This site asks an antibody to satisfy two kinds of chemistry at once. The target, a DUF3299 domain-containing protein from Rhodobacterales, presents loops in which greasy side chains sit among acidic ones, next to a strand with backbone groups available for hydrogen bonding. A binder has to cover the nonpolar surface without leaving polar groups buried and unpaired. All structures and effects described here are model predictions, and none has been tested at the bench.

Target sequence: MHRRHLLMTLPFLAAPALVRAAPGDADAPIKVRDLYTRARGFSDLAQARDGRRISVSGYMAPPLKAQSRFFVLTGRPMAVCPFCESDAEWIEDILPVQTKRIVDPVYYTVGIAARGVLNLGSFTDPETGFVGQMRLTDASFDN

Starting antibody Fv: VH: DVQLQESGPSLVKPSQTLSLTCSVTGDSVSKGIWSWIRKFPGNRLEYMGFVYKGNIKVYNPSLKSRISITRDTSKNQYYLDLNSVTTEDTATYYCANKSLRYWGQGTLVTVSA VL: DIVLTQSPATLSVTPGNSVSLSCRASQSIGSRLHWYQQKSHESPRLLIKYASTLLSGIPSRFSGSGSGTDFTLSINSVETEDFGMYFCQQNYLMPFTFGGGTKLEIK

A model of the two together, with the target as the first chain:
Amino acid sequence: MHRRHLLMTLPFLAAPALVRAAPGDADAPIKVRDLYTRARGFSDLAQARDGRRISVSGYMAPPLKAQSRFFVLTGRPMAVCPFCESDAEWIEDILPVQTKRIVDPVYYTVGIAARGVLNLGSFTDPETGFVGQMRLTDASFDN
Amino acid sequence: DVQLQESGPSLVKPSQTLSLTCSVTGDSVSKGIWSWIRKFPGNRLEYMGFVYKGNIKVYNPSLKSRISITRDTSKNQYYLDLNSVTTEDTATYYCANKSLRYWGQGTLVTVSA
Amino acid sequence: DIVLTQSPATLSVTPGNSVSLSCRASQSIGSRLHWYQQKSHESPRLLIKYASTLLSGIPSRFSGSGSGTDFTLSINSVETEDFGMYFCQQNYLMPFTFGGGTKLEIK
Repeated sequence: MHRRHLLMTLPFLAAPALVRAAPGDADAPIKVRDLYTRARGFSDLAQARDGRRISVSGYMAPPLKAQSRFFVLTGRPMAVCPFCESDAEWIEDILPVQTKRIVDPVYYTVGIAARGVLNLGSFTDPETGFVGQMRLTDASFDN
Repeated sequence: DVQLQESGPSLVKPSQTLSLTCSVTGDSVSKGIWSWIRKFPGNRLEYMGFVYKGNIKVYNPSLKSRISITRDTSKNQYYLDLNSVTTEDTATYYCANKSLRYWGQGTLVTVSA
Repeated sequence: DIVLTQSPATLSVTPGNSVSLSCRASQSIGSRLHWYQQKSHESPRLLIKYASTLLSGIPSRFSGSGSGTDFTLSINSVETEDFGMYFCQQNYLMPFTFGGGTKLEIK
């Protein structure tokens, strides 16, 4: 009885396999695309990293609001905010980032790495009104 | 061409939820950004927010947690819910596409006892 | 929030004359300023995007200029169908905002 429950609770978390299943360059940051399935659900990598501090590479989208602790990390450079132009290219690979300190924006062509705790699930950012389904919290970035 | 049309009640009592539907033809609500805007008496326009793919949304912070914008891709519709309304929410409500090029006809919603 | 101040609030003009409508932003918004016309009982109609780009189907008597904080909508030789409200709108930062409007009316 106890050993069966223990075995059921000490699973093959897939965590070791998921960690090994992301066998890319261990020094390379995760890309925004890697957090999603093609159907726009959470990837195995995202689920394995939920609640953990990670580093994600990408670009800073043009700011939603000045003087906020929030930015959107995008998988490719975006010259205009995705919300501002109907003819802007569709972009699906975004990651909301809630920063420790007020964001000092960088130009959208500059590659950055965002570091923070991955949180899966719906949220509303109180400063900007952004509603998303995953985010980095307690975050910072560098270029 | 893209066409949008608002529907819903024209009268809502204070403290209730204002609920509107936007029906879209000529484009898919599963792609792009779909917006709600309102025009108060006295010609003041306010951008309320939008819904985007992946259940991503951006709301005007002035509306706080009172606003919800959702969509139903099978009906090609998107929705506005505004909770806890007061007489100050009396306005003509418009749905519009991302660039605000295509607008619905607008629907007047009056909030009164 | 970015405040857009339109002036004048009302502009009376005889058809055939030319007019200019002003929109000033509370901070630089580059060229992310758009102009709308709204006639009575109609929805807003986009005339000019990105300060100076005239939309297809809009008469060439309409033009826009400016960048940064100061923007102008010009109507060369106003026609009777041009009377109504004109709004500027910025999409530089959320929340997007509109100006208070200029009413163009017959003199």

Numbering runs sequentially along each chain. Each variant is compared with the parent sequence, meaning the best design up to that point.

For the light-chain Leu93Phe variant, predicted affinity for the target rises. This CDR-L3 residue lies against the target loop of Pro63, Leu64, Lys65 and Ala66, both before and after the mutation. Since the partners are unchanged, the likely advantage is that a broad ring covers that loop more fully than leucine does. Heavy-chain Ile56 also picks up a contact with target Trp90. Phe93 joins the parent sequence.

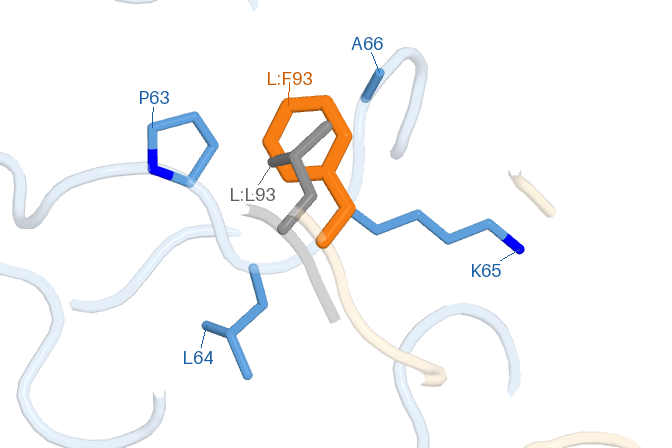
Light-chain Leu93Phe beside target Pro63, Leu64, Lys65 and Ala66, with the old side chain gray, the new one orange and target residues blue. The close-ups each come from a single predicted structure, whose polar contacts are dashed; the text goes by what most predictions agree on, which may be fewer bonds.

The heavy-chain Lys57Arg form is predicted to grip the target about as tightly as the parent. In CDR-H2, either residue makes a backbone-to-backbone hydrogen bond with target Val131 and rests against it. That bond needs no particular side chain, and neither positive group forms a salt bridge, which may be why the exchange matters little. Light-chain Phe93 loses touch with target Leu64, and Lys57 stays.

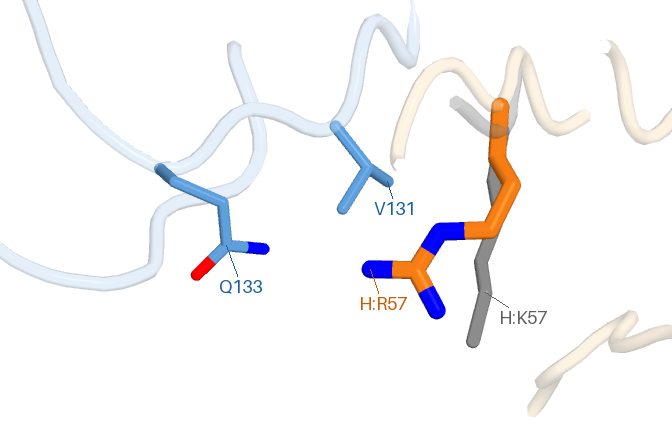
Heavy-chain Lys57Arg with target Val131 and Gln133.

As a result of heavy-chain Tyr59Trp, a great deal of predicted affinity is lost. Tyr59, also in CDR-H2, hydrogen bonds through its backbone to target Gly129 and lays its side chain against Val131. With tryptophan the model cannot place the binder reliably, so there are no new contacts to interpret. One plausible reading is that the larger indole does not fit where the backbones must approach closely. The parent keeps Tyr59.

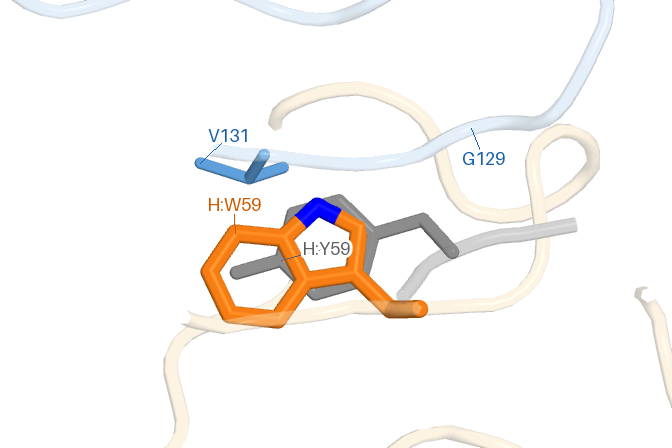
Heavy-chain Tyr59Trp with target Gly129 and Val131.

Next comes heavy-chain Gly54His together with Lys57Gln, and the predicted verdict is an equivalent binder. Gly54 only grazes target Gln133, whereas histidine at this CDR-H2 position reaches Glu92. Gln57 preserves both the backbone bond and the side-chain contact with Val131. The pair offers no net benefit and is dropped, though it suggests that position 57 can do without a positive charge.

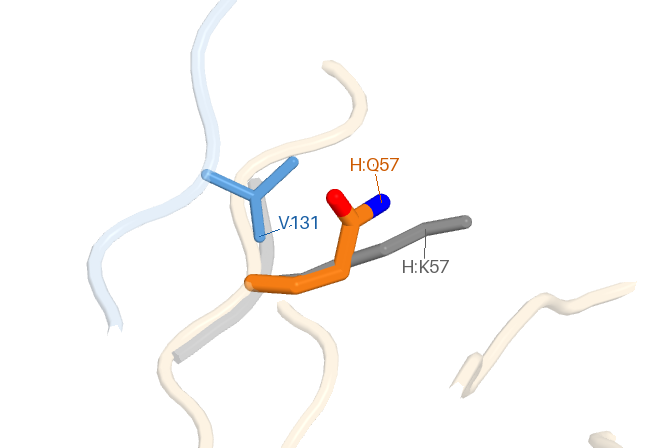
Heavy-chain Lys57Gln with target Val131.

For the heavy-chain Val58Phe variant, the computed binding affinity improves. In the parent, this CDR-H2 valine touches target Leu64 and Phe130. The phenylalanine lies against Thr128 and Gly129, and heavy-chain Pro61, a framework residue, gains contact with Gly129 too. Glycine leaves its backbone exposed, so a flat ring may settle well over this part of the target. Phe58 is carried forward.

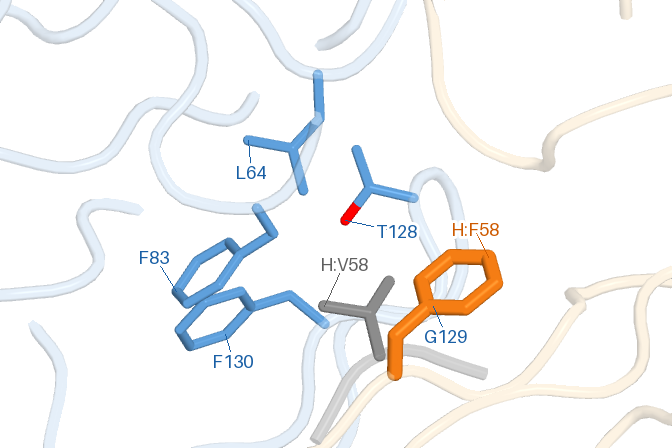
Heavy-chain Val58Phe among target Leu64, Phe83, Thr128, Gly129 and Phe130.

For heavy-chain Lys57Gly, expected affinity relative to the parent goes up. The side-chain contact with target Val131 disappears, while the backbone hydrogen bond survives. Losing a contact does not itself explain a gain. Glycine may let the backbone adopt a more comfortable geometry against the target strand, or relieve crowding that lysine, arginine and glutamine would all share. Gly57 enters the parent sequence.

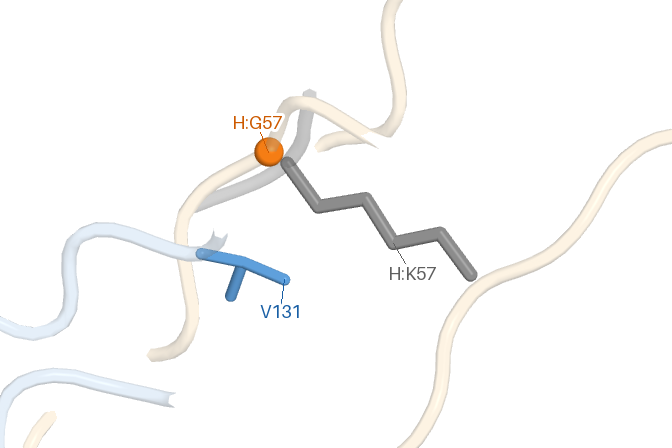
Heavy-chain Lys57Gly with target Val131.

The form carrying light-chain Tyr50Arg and Asn91Ser is modelled to hold the target about as tightly as the parent. Tyr50 in CDR-L2 hydrogen bonds to target Glu85, and Asn91 in CDR-L3 to the backbone of Cys84. Both bonds go: arginine finds no consistent partner despite the nearby acid, and the shorter serine only brushes Cys84. These bonds may contribute little net energy, as is common when water can substitute. Neither mutation is kept.

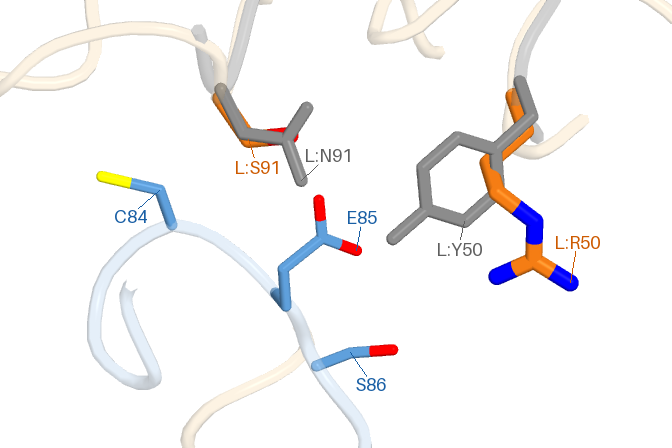
Light-chain Tyr50Arg and Asn91Ser near target Cys84, Glu85 and Ser86.

With heavy-chain Tyr52Val, predicted affinity is neither gained nor lost. The smaller CDR-H2 residue still touches target Trp90, as tyrosine does, and heavy-chain Ile33 in CDR-H1 now joins it there. Heavy-chain Asn55 gains packing and a backbone hydrogen bond with target Gln133, while heavy-chain Ile56 loses contact with Phe83. Neighbors appear able to make up for the missing ring. Tyr52 remains.

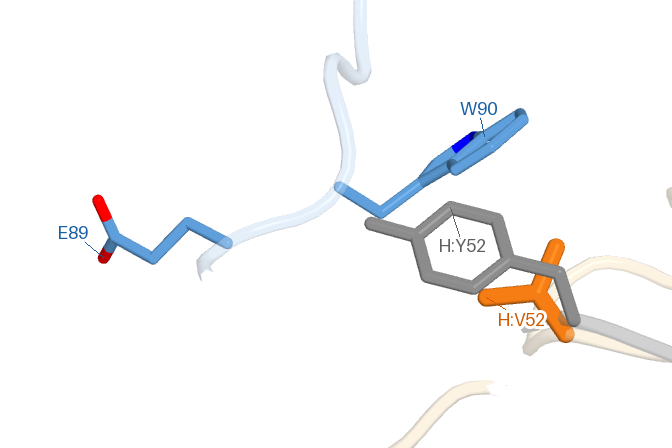
Heavy-chain Tyr52Val with target Glu89 and Trp90.

Heavy-chain Lys98Phe combined with light-chain Gln27Leu gives a binder computed to be roughly equivalent. Lys98, in CDR-H3, hydrogen bonds to the backbone of target Pro82, Glu85 and Ala88 and leans on Ser86. Phenylalanine cannot donate those bonds and merely skims Asp87. In CDR-L1, the marginal contact of Gln27 with target Ala66 fades on changing to leucine. Light-chain Tyr50 also loses its bond to Glu85, and light-chain Phe96 its contact with Cys84. The contacts do not explain why so much loss costs so little, and the parent is unchanged.

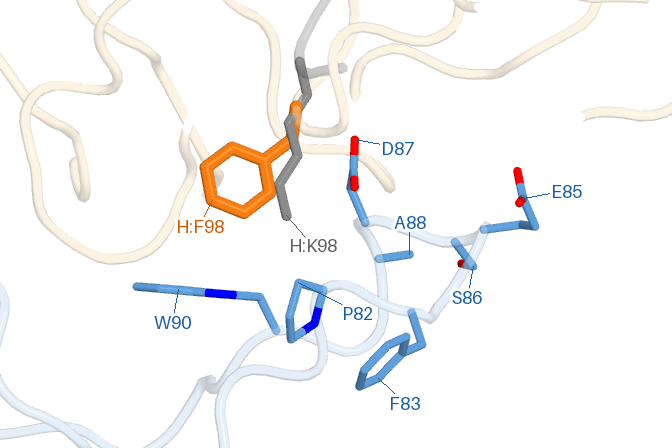
Heavy-chain Lys98Phe beside target Pro82, Phe83, Glu85, Ser86, Asp87, Ala88 and Trp90.

For the heavy-chain Gly57Ile and Phe58Leu variant, predicted binding affinity declines sharply. Ile57 keeps the backbone bond to target Val131 and adds side-chain contact. Leu58 touches Phe130 in place of Thr128 and Gly129, and heavy-chain Pro61 comes away from Gly129. A β-branched residue could restrict the backbone at 57, and the ring is gone from 58, but the two effects cannot be separated here. Both mutations are discarded.

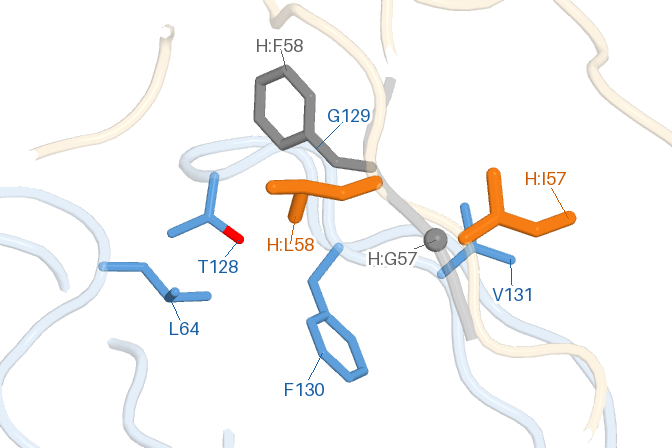
Heavy-chain Gly57Ile and Phe58Leu with target Leu64, Thr128, Gly129, Phe130 and Val131.

For heavy-chain Asn55Lys with Gly57Asn, modelled affinity falls far below that of the parent. Asn55 in CDR-H2 sits at the fringe of target Val131, Gly132 and Gln133, and the lysine that replaces it makes a backbone hydrogen bond with Gln133. Asn57 retains the backbone bond to Val131 and adds packing there, while heavy-chain Ile56 loses target Ile94. A side chain at 57 may be disturbing the loop, although Lys55 could share the blame. The pair is not retained.

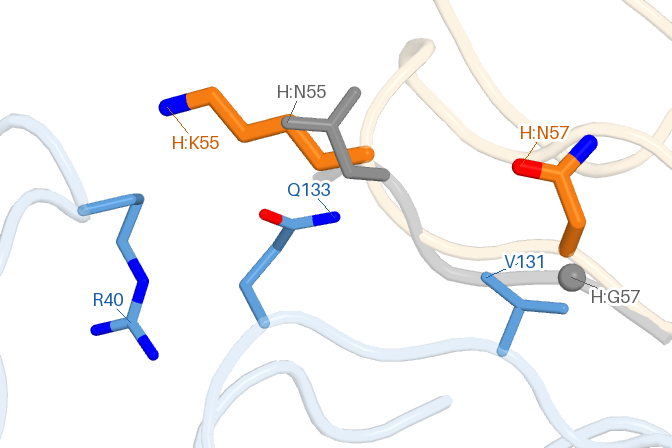
Heavy-chain Asn55Lys and Gly57Asn with target Arg40, Val131 and Gln133.

The heavy-chain Gly57Ser form is predicted to grip the target less tightly. Serine keeps the backbone bond and adds contact with target Val131, and heavy-chain Asn55 gains packing and a backbone hydrogen bond with Gln133. This variant isolates position 57, where even a small side chain costs something despite the extra contacts. That supports the inference that glycine's flexibility or lack of bulk is what helps. Gly57 stays.

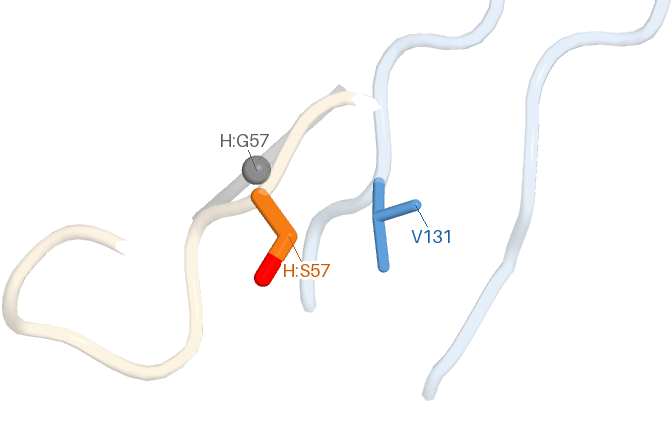
Heavy-chain Gly57Ser with target Val131.

Heavy-chain Tyr52Gly leaves computed affinity essentially where it was. Position 52 gives up target Trp90 and has no lasting contact, but heavy-chain Ile33 and Lys53 both take up that tryptophan. Heavy-chain Asn55 gains the backbone bond with Gln133, and heavy-chain Pro61 loses target Thr128. As with valine, neighbors seem to compensate, and the parent keeps its tyrosine.

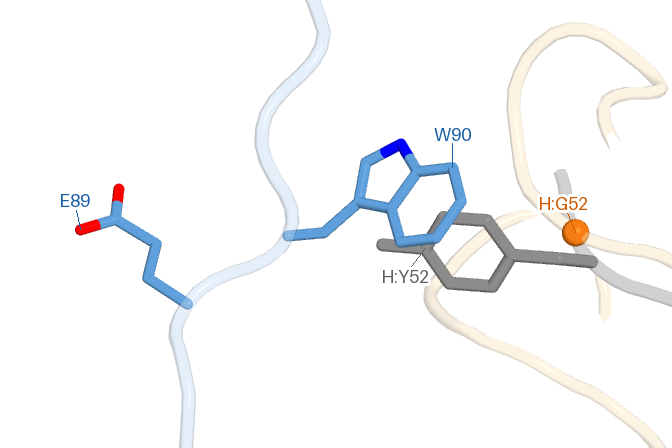
Heavy-chain Tyr52Gly with target Glu89 and Trp90.

For heavy-chain Tyr52His, the predicted verdict is a binder on a par with the parent. The imidazole takes over the contact with target Trp90, and heavy-chain Asn55 again touches and hydrogen bonds with Gln133. With tyrosine, valine, glycine and histidine all faring alike, position 52 looks permissive. Histidine is not adopted.

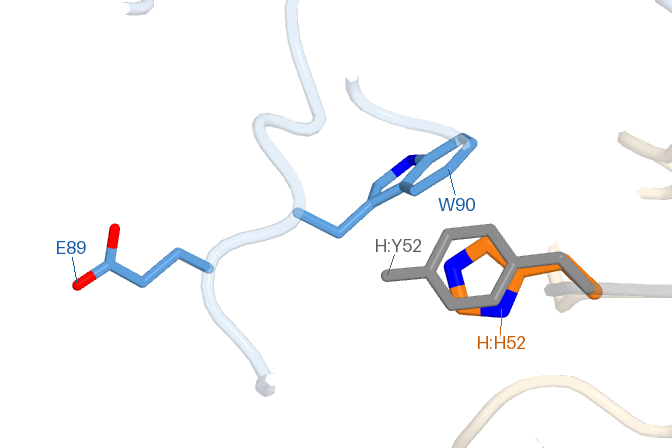
Heavy-chain Tyr52His with target Glu89 and Trp90.

For the heavy-chain Lys98Arg variant, expected binding affinity holds steady. Arginine bonds to the backbone of target Glu85 and Ser86, where lysine uses Pro82, Glu85 and Ala88, and both rest against Ser86. Either cation suits a loop of backbone carbonyls, but the level result with the phenylalanine-containing variant suggests these bonds are not decisive. Lys98 remains.

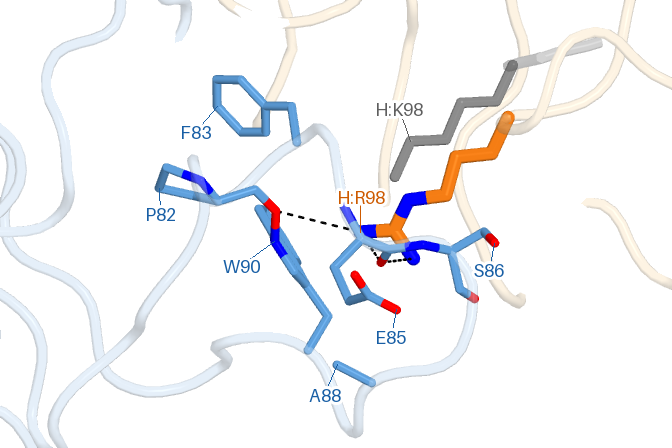
Heavy-chain Lys98Arg beside target Pro82, Phe83, Glu85, Ser86, Ala88 and Trp90.

For heavy-chain Phe50Met with light-chain Phe96Lys, predicted affinity relative to the parent rises. Methionine keeps the CDR-H2 contact with target Phe83. In CDR-L3, Phe96 lies against target Cys84, while lysine makes only glancing contact with Phe83 and Cys84. Heavy-chain Phe58 now reaches Phe83 as well. Replacing two rigid rings with flexible chains may let the binder settle better around that target side chain, though neither mutation can be credited alone. Both enter the parent sequence.

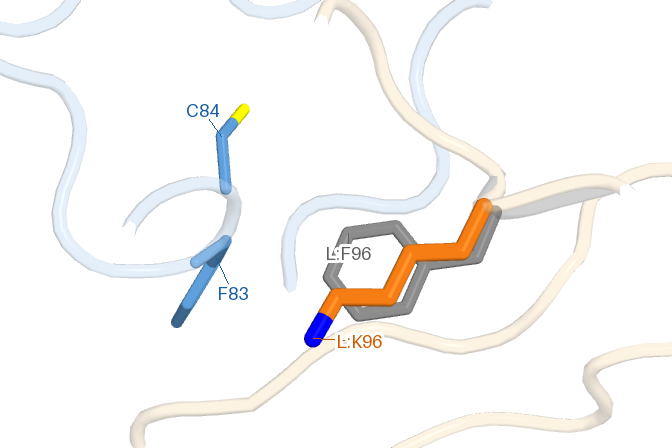
Light-chain Phe96Lys with target Phe83 and Cys84.

The heavy-chain Phe58Val form is modelled to grip the target about as tightly as this parent. Valine still touches target Phe83 but loses Gly129, as does heavy-chain Pro61. Heavy-chain Ile33 loses Phe83, and heavy-chain Tyr52 loses a hydrogen bond to Glu89. In return, heavy-chain Lys98 bonds to the backbone of target Pro82 and light-chain Asp1 forms a salt bridge with target Lys65. The ring's earlier advantage seems to depend on its surroundings, which have since changed at heavy-chain 50 and 57 and light-chain 96. Phe58 stays.

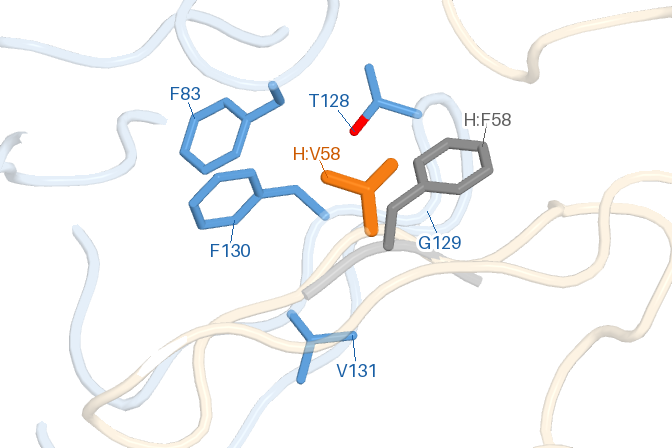
Heavy-chain Phe58Val among target Phe83, Thr128, Gly129, Phe130 and Val131.

The best design overall carries heavy-chain Phe50Met, Lys57Gly and Val58Phe with light-chain Leu93Phe and Phe96Lys. It is predicted to bind far better than the starting antibody, and its interface is modelled with confidence.

Final sequence: VH: DVQLQESGPSLVKPSQTLSLTCSVTGDSVSKGIWSWIRKFPGNRLEYMGMVYKGNIGFYNPSLKSRISITRDTSKNQYYLDLNSVTTEDTATYYCANKSLRYWGQGTLVTVSA VL: DIVLTQSPATLSVTPGNSVSLSCRASQSIGSRLHWYQQKSHESPRLLIKYASTLLSGIPSRFSGSGSGTDFTLSINSVETEDFGMYFCQQNYFMPKTFGGGTKLEIK

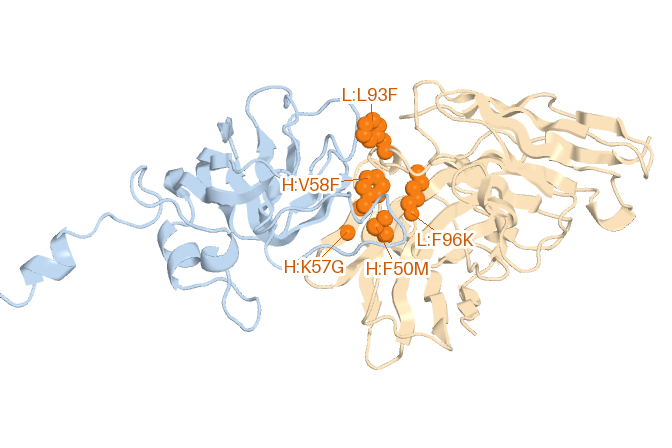
The whole final complex, with the target pale blue, the binder pale orange and side chains that differ from the start as orange spheres.

The predictions favor a binder that pairs backbone with backbone, heavy-chain 57 with target Val131 and heavy-chain 59 with Gly129, using glycine at 57 and tyrosine at 59. They also favor nonpolar cover for target Phe83, supplied by heavy-chain Ile33, Met50, Ile56 and Phe58 and light-chain Met94. Met50 is supported only in company with light-chain Lys96, and in that setting valine serves about as well as phenylalanine at heavy-chain 58. On the target loop from Pro63 to Ala66, light-chain 93 does better with phenylalanine than leucine, next to a backbone bond from light-chain Met94 to Leu64.

Around the target's acidic loop, heavy-chain Lys53 forms a salt bridge with Glu92 and light-chain Arg32 with Glu85, though neither position was varied. Heavy-chain 52 and 98 and the light-chain 50 and 91 pair tolerate the changes tried without predicted gain. What the predictions argue against is tryptophan at heavy-chain 59 and putting a side chain back at heavy-chain 57, even when it adds a contact.